# Tuning a nanobody against a MerR family regulator

A tryptophan is the landmark of this site, set in a helical stretch among acidic, basic and small hydrophobic residues. The target is a MerR family transcriptional regulator from Actinomycetes, possibly just one domain of it, and the binder is a 126-residue nanobody. All structures and binding outcomes here were computed, and none was measured in an experiment.

Target sequence: MSGRPEGLSIGQVARRTGLSVHTLRFYEREGVLLSAPARRAGRQRVYGEDDVAWLRLCVVLRASGMPLPEIRRYTELAREGEGTEGARLALLRDHEARVTDQMAELTRCLDLIRYKVAVYEDLTAAATGAPGHGCGGAPGAVDPAPHGAGPAGGTGGPGAE

Starting nanobody: QVQLVESGGGLVQAGGSLRLSCAASGRKVRPLAYGWFRQAQGKEREFVATIIPFLGDTYYTNSVKGRFTISRDDATNTVYLQMNSLKPEDTAIYYCAAAVGDRGFLVTRPDGYNYWGQGTQVTVSS

Folding the sequences together gives this model.
Amino acid sequence: MSGRPEGLSIGQVARRTGLSVHTLRFYEREGVLLSAPARRAGRQRVYGEDDVAWLRLCVVLRASGMPLPEIRRYTELAREGEGTEGARLALLRDHEARVTDQMAELTRCLDLIRYKVAVYEDLTAAATGAPGHGCGGAPGAVDPAPHGAGPAGGTGGPGAE
Amino acid sequence: QVQLVESGGGLVQAGGSLRLSCAASGRKVRPLAYGWFRQAQGKEREFVATIIPFLGDTYYTNSVKGRFTISRDDATNTVYLQMNSLKPEDTAIYYCAAAVGDRGFLVTRPDGYNYWGQGTQVTVSS
């Protein structure tokens, strides 16, 4: 019987989810929250940890390209609960196909980038050859590759789910 | 069809530490969330901690923040609760719980969890 709920302000929820306060209010209006936040008399909305958990899922779905109307529909079905599993599966299958296509495109792009990195690694190694035996420092038609190109495979793609 | 077996409970002095384990087995459908709840004598079951492995998120009740850590080992499908700086008010039966489907986004509510272990007693003496 603790009347001390660890309620969260909208600002605390924004920090926990990475969303702006404006986006949180927008999501509330658009029906993306599983439940309406509680209110205090004459006061702002009060959120709970369950709201944070649901919003974290919504952030992931948005970051992976799920359209907001589909997230709203998914939320409606989740609120409704038992019996909506097939409809939720259909939405998720459509999005799975979308994400799979995006990954295939990124894989092709990565292959090309790796090829170009290898080319410019060779070109810059030739440009830094042994002293006194280079091509005489002639202005090269070769554009030097930036040395700041990341380590091979070192930049994280989207790794978080 | 998910089976949960807790272990690691016992008697410990105030200020001490315990590590609870929850071995999960059963269907290949992975739970969305795993939680620890506790029930002290004569009280309702209360939320302690939850992990959502897919997101890497963890959630804690305020009275245990900074003292308890929930974690999961994917290889063994085992969920842990590391309990440090234990206090007599932490004395309770601790239950492991798992949520399959979207019910795990009710991370603080017992009715958000489909499967429950039998519980393990933790007693903190002063």

Numbering runs sequentially along each chain rather than following an antibody scheme. In the starting model, the binder's CDR2 placed Asp57 against target Arg56, and Tyr59 against target Glu49, Val52 and Ala53. From CDR3, Phe105 lay on target Ala53, Trp54 and Leu57, Asp102 reached target Tyr74 and Arg88, and Val107 and Thr108 hydrogen-bonded to target Asp50.

A script chose the substitutions, all in the binder. Each trial was built on and compared with the best design so far, called the reference.

## Trial 1: Leu55Arg

Given Leu55Arg, the model expected greatly diminished binding. The CDR2 leucine had only grazed target Arg56 and Val60, and with arginine there the binder had no reliable placement. A positive charge next to target Arg56 was plausibly unwelcome, though there were no new contacts to confirm that. The starting design remained the reference.

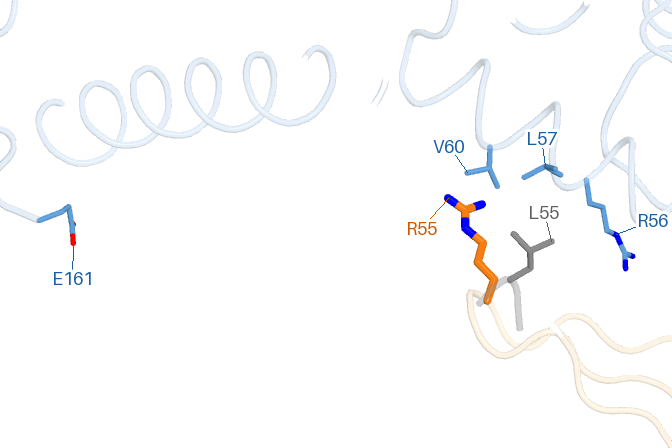
Leu55Arg near target Arg56, Leu57 and Val60, with the old side chain gray, the new one orange and target residues blue. The close-ups each come from a single predicted structure, whose polar contacts are dashed; some don't hold up in repeat predictions, and the text doesn't count them.

## Trial 2: Ile52Arg, Phe54Trp and Asp57Gln

Swapping in Ile52Arg, Phe54Trp and Asp57Gln left a much weaker predicted binder, with no dependable pose. In CDR2, Ile52 had brushed target Ala53, Phe54 had made no lasting contact, and Asp57 had formed a salt bridge with target Arg56. Glutamine cannot supply that charge, and the new arginine added a positive one nearby. Either could have hurt, but the three effects were inseparable, and all were dropped.

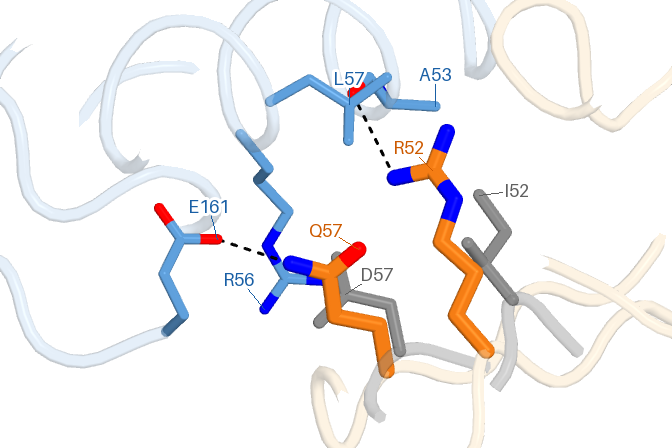
Asp57Gln and Ile52Arg, with target Ala53, Arg56 and Leu57.

## Trial 3: Asp102Gly, Phe105Ile and Thr108Ile

With Asp102Gly, Phe105Ile and Thr108Ile, the modelled interface was likely far worse than the reference's. No convincing complex emerged, and the set was discarded. Three CDR3 features had gone at once: the carboxylate that paired with target Arg88 and Tyr74, the ring on target Trp54, and the hydroxyl beside target Asp50. Any of those losses might have been enough.

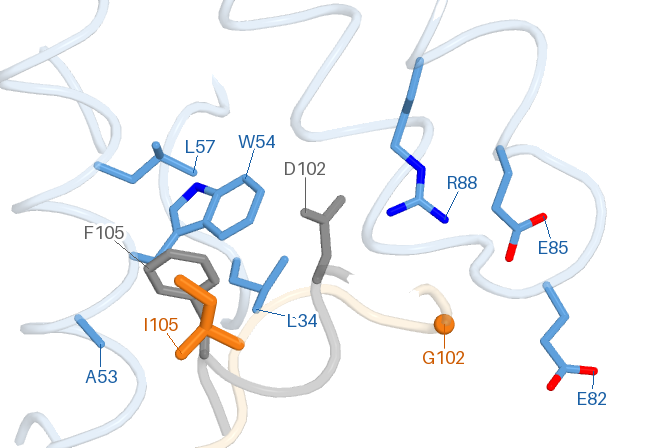
Phe105Ile and Asp102Gly, with target Ala53, Trp54, Leu57 and Arg88.

## Trial 4: Phe54His, Asp102Tyr and Phe105Tyr

Phe54His, Asp102Tyr and Phe105Tyr together rendered the binder far less potent in the prediction, and its position became uncertain. Binder Phe54 had no steady contact to lose, and tyrosine at 105 preserved an aromatic ring. That made Asp102Tyr the natural suspect, since a bulky neutral group cannot replace a salt bridge to target Arg88. The trial did not isolate it, and none of the three was kept.

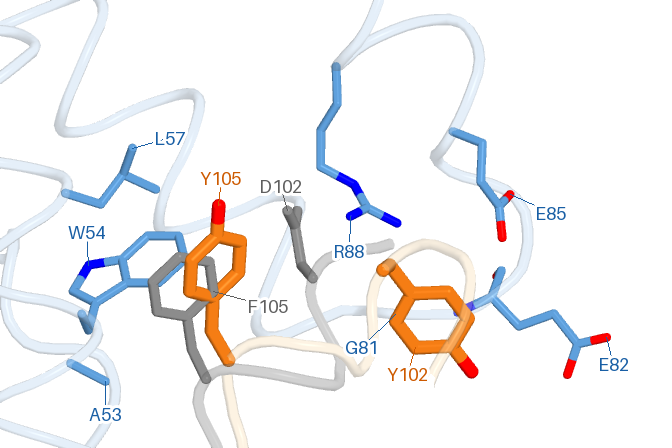
Phe105Tyr and Asp102Tyr, with target Ala53, Trp54, Leu57 and Arg88.

## Trial 5: Pro53Gly

The Pro53Gly variant, modelled with the target, was seemingly a weaker binder. Neither residue at this CDR2 position touched the target consistently, yet binder Phe105 lost its packing on target Ala53. Proline restricts the backbone while glycine frees it, so a looser loop may have disturbed the neighbouring CDR3. The proline stayed.

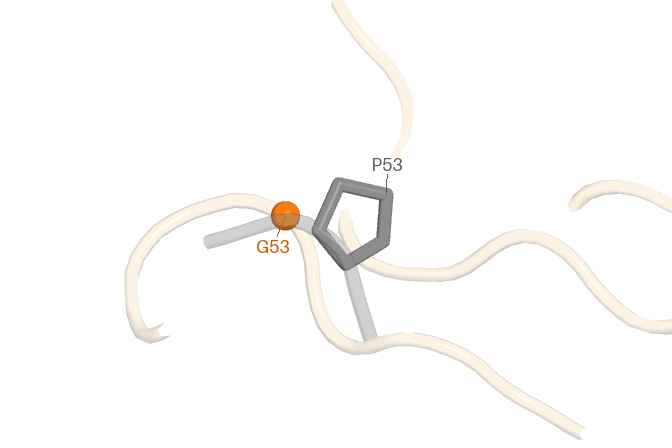
Pro53Gly in the binder, with no target residue close enough to be drawn.

## Trial 6: Tyr59Arg

Given Tyr59Arg, predicted binding fell sharply, and the variant was set aside. The tyrosine had covered target Glu49, Val52 and Ala53, whereas the arginine version found no trustworthy pose. Arginine could in principle pair with the glutamate, but it would also approach target Arg16 and Arg56, and it probably made a poor cover for the two small hydrophobic residues.

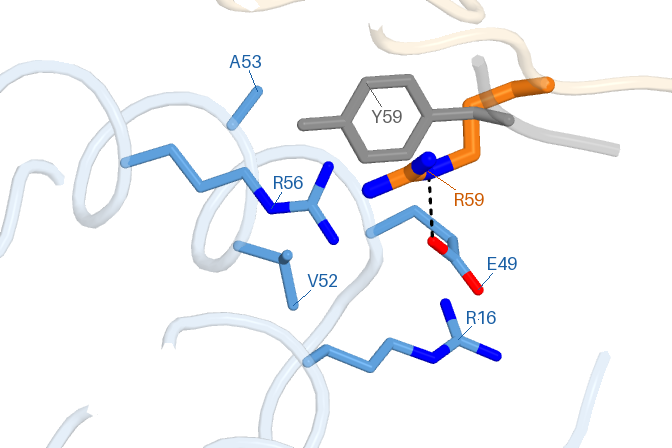
Tyr59Arg, with target Arg16, Glu49, Val52, Ala53 and Arg56.

## Trial 7: Tyr59Leu

Swapping in Tyr59Leu gave a much weaker binder in the model, again without a settled pose, so tyrosine was retained. Leucine adds no charge, which suggested that repulsion was not the whole story at this position. Spanning target Glu49, Val52 and Ala53 seemed to need the reach and flat face of a ring, which a short branched side chain lacks.

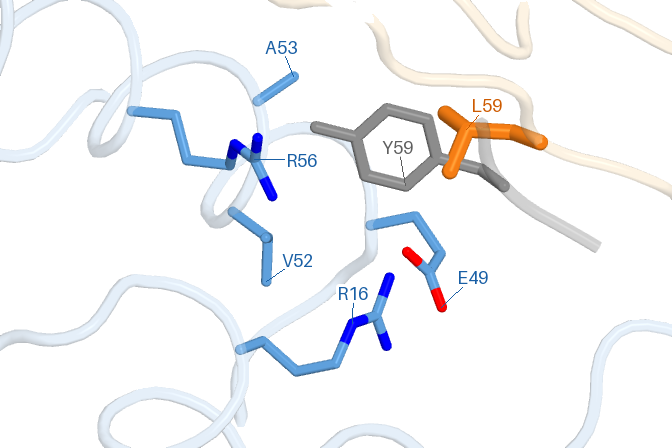
Tyr59Leu, with target Glu49, Val52 and Ala53 between Arg16 and Arg56.

## Trial 8: Ile52Val, Leu55Tyr and Tyr59Phe

For Ile52Val, Leu55Tyr and Tyr59Phe, the computed interface was likely worse than that of the reference, which stayed in place. Phe59 kept the packing on target Glu49, Val52 and Ala53, supporting the idea that the ring mattered. Tyr55 settled against target Val60, but the shorter Val52 lost isoleucine's light touch on target Ala53, and binder Phe105 also slipped off that alanine. Thinner coverage there may have outweighed the gain, though the missing hydroxyl at 59 could also have contributed.

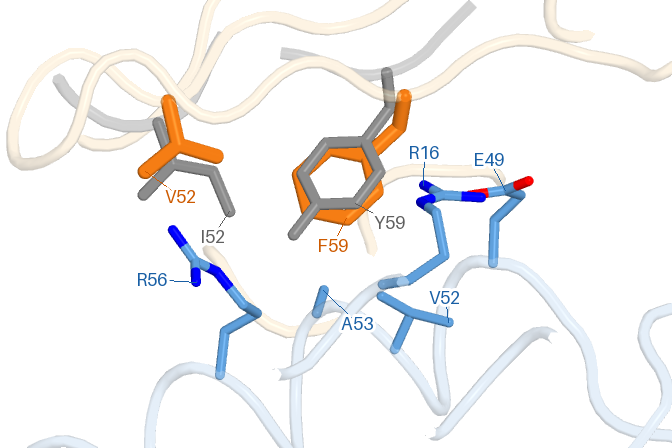
Tyr59Phe and Ile52Val, with target Glu49, Val52, Ala53 and Arg56.

## Trial 9: Phe54Gln, Leu106Ile and Thr108Val

Phe54Gln, Leu106Ile and Thr108Val made the binder much less potent by prediction, with no credible docking, and were not kept. Binder Phe54 had made no regular contact, and Leu106 had only skimmed target Asp50. Thr108, however, had hydrogen-bonded to that aspartate through both backbone and side chain. Valine has threonine's shape with a methyl in place of the hydroxyl, so an unsatisfied carboxylate was a reasonable but unproven explanation.

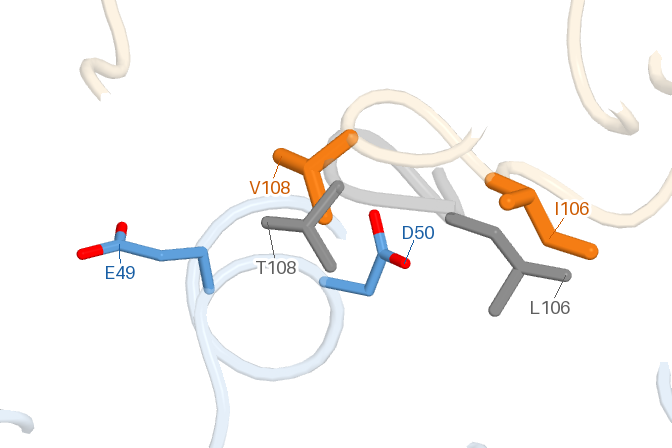
Thr108Val and Leu106Ile, with target Glu49 and Asp50.

## Trial 10: Val29Phe, Pro53Gly and Arg103Lys

The variant carrying Val29Phe, Pro53Gly and Arg103Lys appeared to bind more weakly in the model and was rejected. None of these positions, one in each CDR, held a steady contact before or after. Elsewhere, binder Asp57, Tyr59 and Phe105 lost packing on target Arg56, Glu49 and Ala53 respectively, and binder Asp102 came near the like-charged target Glu85. Pro53Gly had already been unfavorable alone, so it may have accounted for part of this.

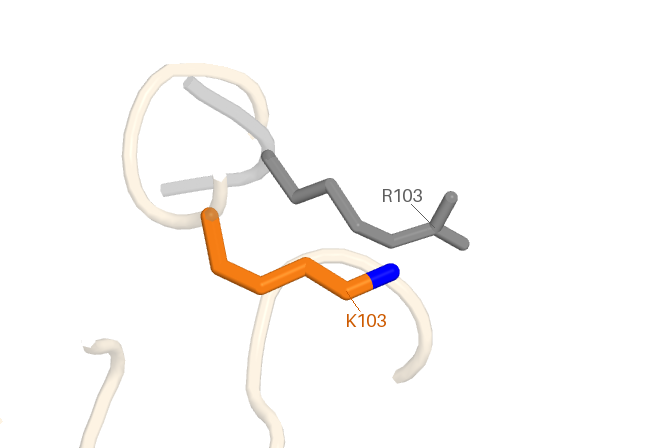
Arg103Lys in the binder, with no target residue near enough to be shown.

## Trial 11: Leu55Pro, Asp57Glu and Leu106Ile

Given Leu55Pro, Asp57Glu and Leu106Ile, the model expected diminished binding, and the reference was unchanged. Pro55 lost touch with the target, and Glu57 merely brushed target Arg56, so keeping the charge did not keep the salt bridge. Ile106 grazed target Asp50 as leucine had.

The binder also shifted. Its Tyr59 gained a hydrogen bond to target Arg56 but left target Val52, its Arg109 paired with target Asp50, and its Lys65 moved away from both target Glu49 and Arg16. The new polar contacts apparently did not repay the losses.

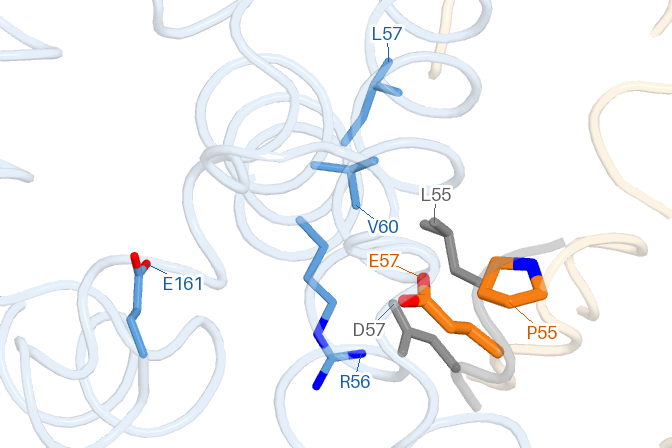
Asp57Glu and Leu55Pro, with target Arg56, Leu57 and Val60.

## Trial 12: Leu55Trp

Swapping in Leu55Trp produced a stronger predicted binder, which became the reference. Where leucine had barely reached target Arg56 and Val60, tryptophan packed on target Arg56 and Leu57. A broad indole can lie against both an arginine and a hydrophobic side chain, which may explain the benefit.

Binder Asp102 also gained packing on target Trp54 and Ala78, and binder Leu106 on target Leu34. In exchange, binder Asp57 stopped packing on target Arg56, and binder Val107 on target Asp50.

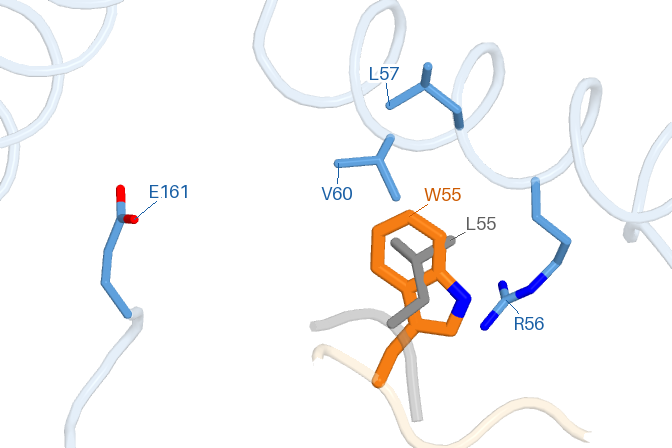
Leu55Trp, with target Arg56, Leu57 and Val60.

## Trial 13: Tyr59Glu, Asp102Tyr and Phe105Leu

With Tyr59Glu, Asp102Tyr and Phe105Leu, the predicted interface was likely much poorer than the new reference's, and no pose was convincing. Glu59 replaced a ring with a negative charge beside target Glu49. Tyr102 gave up the salt bridge to target Arg88, and Leu105 offered less surface to target Ala53, Trp54 and Leu57. With several plausible causes, none could be singled out, and the set was dropped.

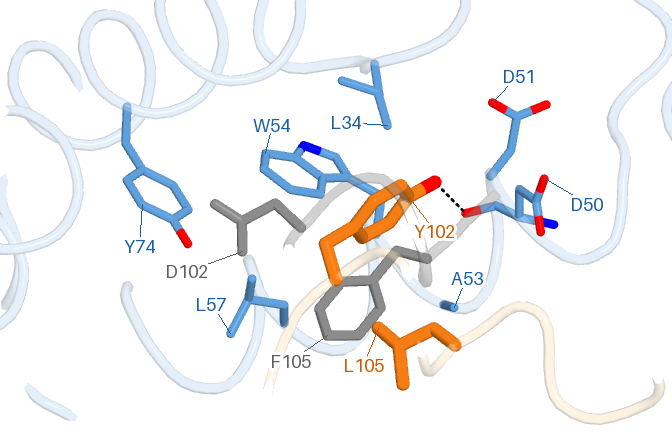
Asp102Tyr and Phe105Leu, with target Ala53, Trp54, Leu57 and Tyr74.

## Trial 14: Arg103Tyr, Phe105Met and Arg109Asp

Arg103Tyr, Phe105Met and Arg109Asp left the binder far less potent in the calculation, with no reliable placement, and were abandoned. Binder Arg103 had lacked a steady contact. Methionine at 105 traded a rigid ring on target Trp54 for a flexible chain, while Asp109 put a negative charge where arginine had grazed target Asp50. Poorer packing and repulsion were both possible.

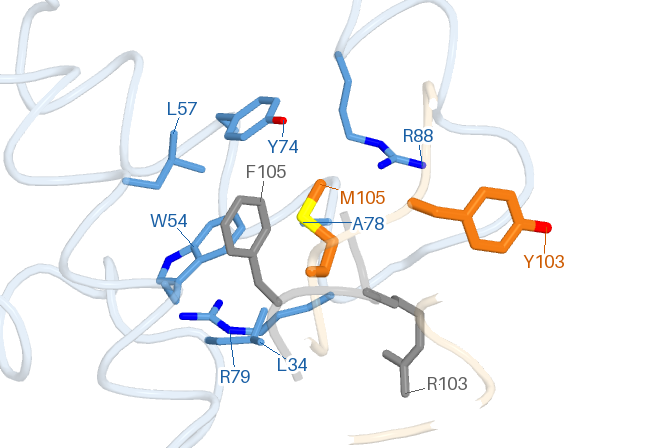
Phe105Met and Arg103Tyr, with target Leu34, Trp54, Leu57 and Tyr74.

## Trial 15: Phe105Tyr, Leu106Gln and Thr108Ser

Modelled in the complex, the Phe105Tyr, Leu106Gln and Thr108Ser variant was seemingly a stronger binder, and it took over as the reference. Tyr105 held the same contacts with target Ala53, Trp54 and Leu57, so tyrosine here was unlikely to have been the sole problem in trial 4. Gln106 still packed on target Leu34 but no longer on Asp50, and Ser108 kept both hydrogen bonds to that aspartate while shedding threonine's packing. Binder Asp102 lost contact with target Ala78.

Less hydrophobic bulk around the target's carboxylate may have helped, but the gain belonged to the three substitutions together.

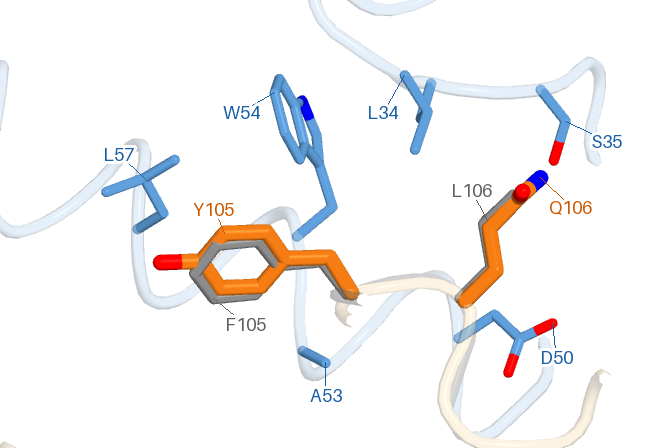
Phe105Tyr and Leu106Gln, with target Leu34, Asp50, Ala53, Trp54 and Leu57.

## Trial 16: Tyr59Arg, Ser108Ala and Arg109Asp

Given Tyr59Arg, Ser108Ala and Arg109Asp, the model expected far weaker binding and offered no firm pose, so the reference stood. Tyr59Arg, which removed the ring from target Glu49, Val52 and Ala53, had been highly damaging alone on the starting design. Here the binder also lost the hydroxyl that bonded to target Asp50 and gained an acid near it, though neither cost could be judged separately.

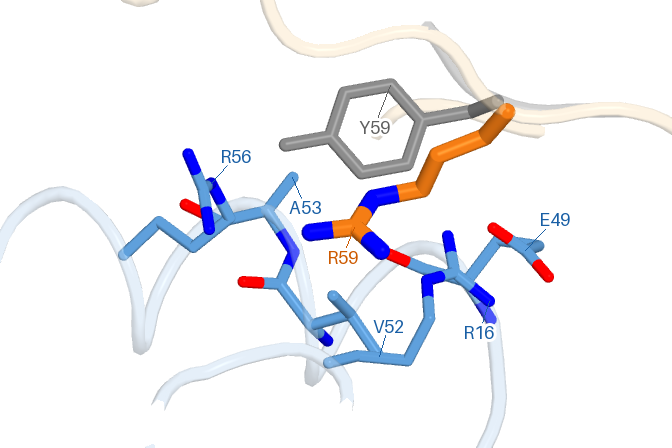
Tyr59Arg, with target Arg16, Glu49, Val52, Ala53 and Arg56.

## Trial 17: Pro31Arg, Trp55Leu and Gly112Ala

Swapping in Pro31Arg, Trp55Leu and Gly112Ala yielded a stronger binder in the prediction, and all three were carried forward. Position 31 in CDR1 and position 112 in CDR3 made no steady contact in either form. Trp55, which by then packed on target Val60, gave way to a leucine that only brushed it. Meanwhile binder Tyr59 gained packing on target Arg56, and binder Val107 regained it on target Asp50.

The substituted residues' own contacts did not explain the gain, which may have come from altered loop shape. Tryptophan at 55 was evidently dispensable in this combination.

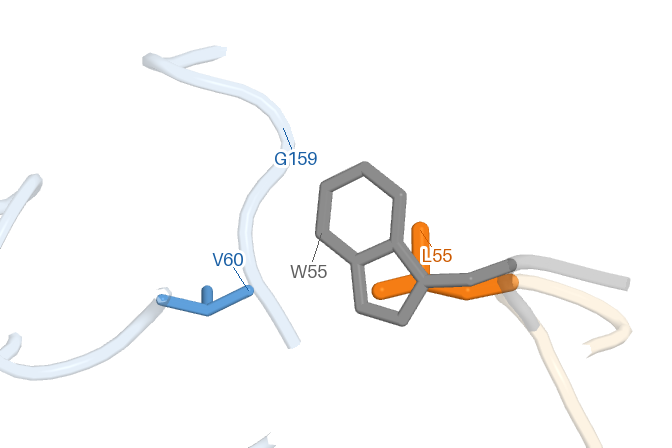
Trp55Leu, with target Val60 and Gly159.

## What this target wants from a binder

The design from trial 17 was the best overall, with a confidently modelled interface and far better predicted binding than the start. It carried Pro31Arg, Phe105Tyr, Leu106Gln, Thr108Ser and Gly112Ala, with leucine restored at 55.

Final nanobody: QVQLVESGGGLVQAGGSLRLSCAASGRKVRRLAYGWFRQAQGKEREFVATIIPFLGDTYYTNSVKGRFTISRDDATNTVYLQMNSLKPEDTAIYYCAAAVGDRGYQVSRPDAYNYWGQGTQVTVSS

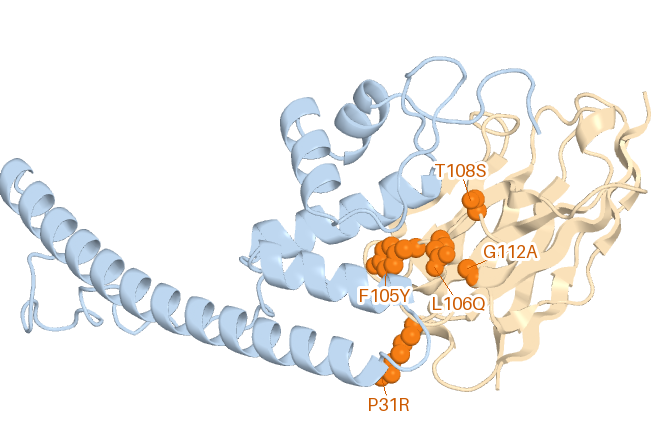
The whole final complex, with the target pale blue, the binder pale orange and side chains that differ from the start as orange spheres.

The predictions favored two aromatic anchors on the binder. Tyr59 covered target Glu49, Val52, Ala53 and Arg56, and had the clearest support because it was replaced on its own. Tyrosine or phenylalanine at 105 covered target Ala53, Trp54 and Leu57.

Around those rings, they favored an aspartate at binder position 102 for target Arg88 and Tyr74, and a small hydroxyl side chain at 108 for target Asp50, backed by main-chain hydrogen bonds from 107 and 108. The evidence for 102, 105 and 108 came only from combined substitutions. Binder Gln106 added packing on target Leu34, while framework Phe47 and Lys65 met target Glu49 through packing and a salt bridge. Position 55 accepted leucine or tryptophan, depending on its surroundings.

The predictions argued against arginine at binder position 55, arginine or leucine at 59, and glycine in place of Pro53. More tentatively, they disfavored losing the ring at 105, the acid at 102 or the hydroxyl at 108, and placing an aspartate at 109 beside the target's own Asp50.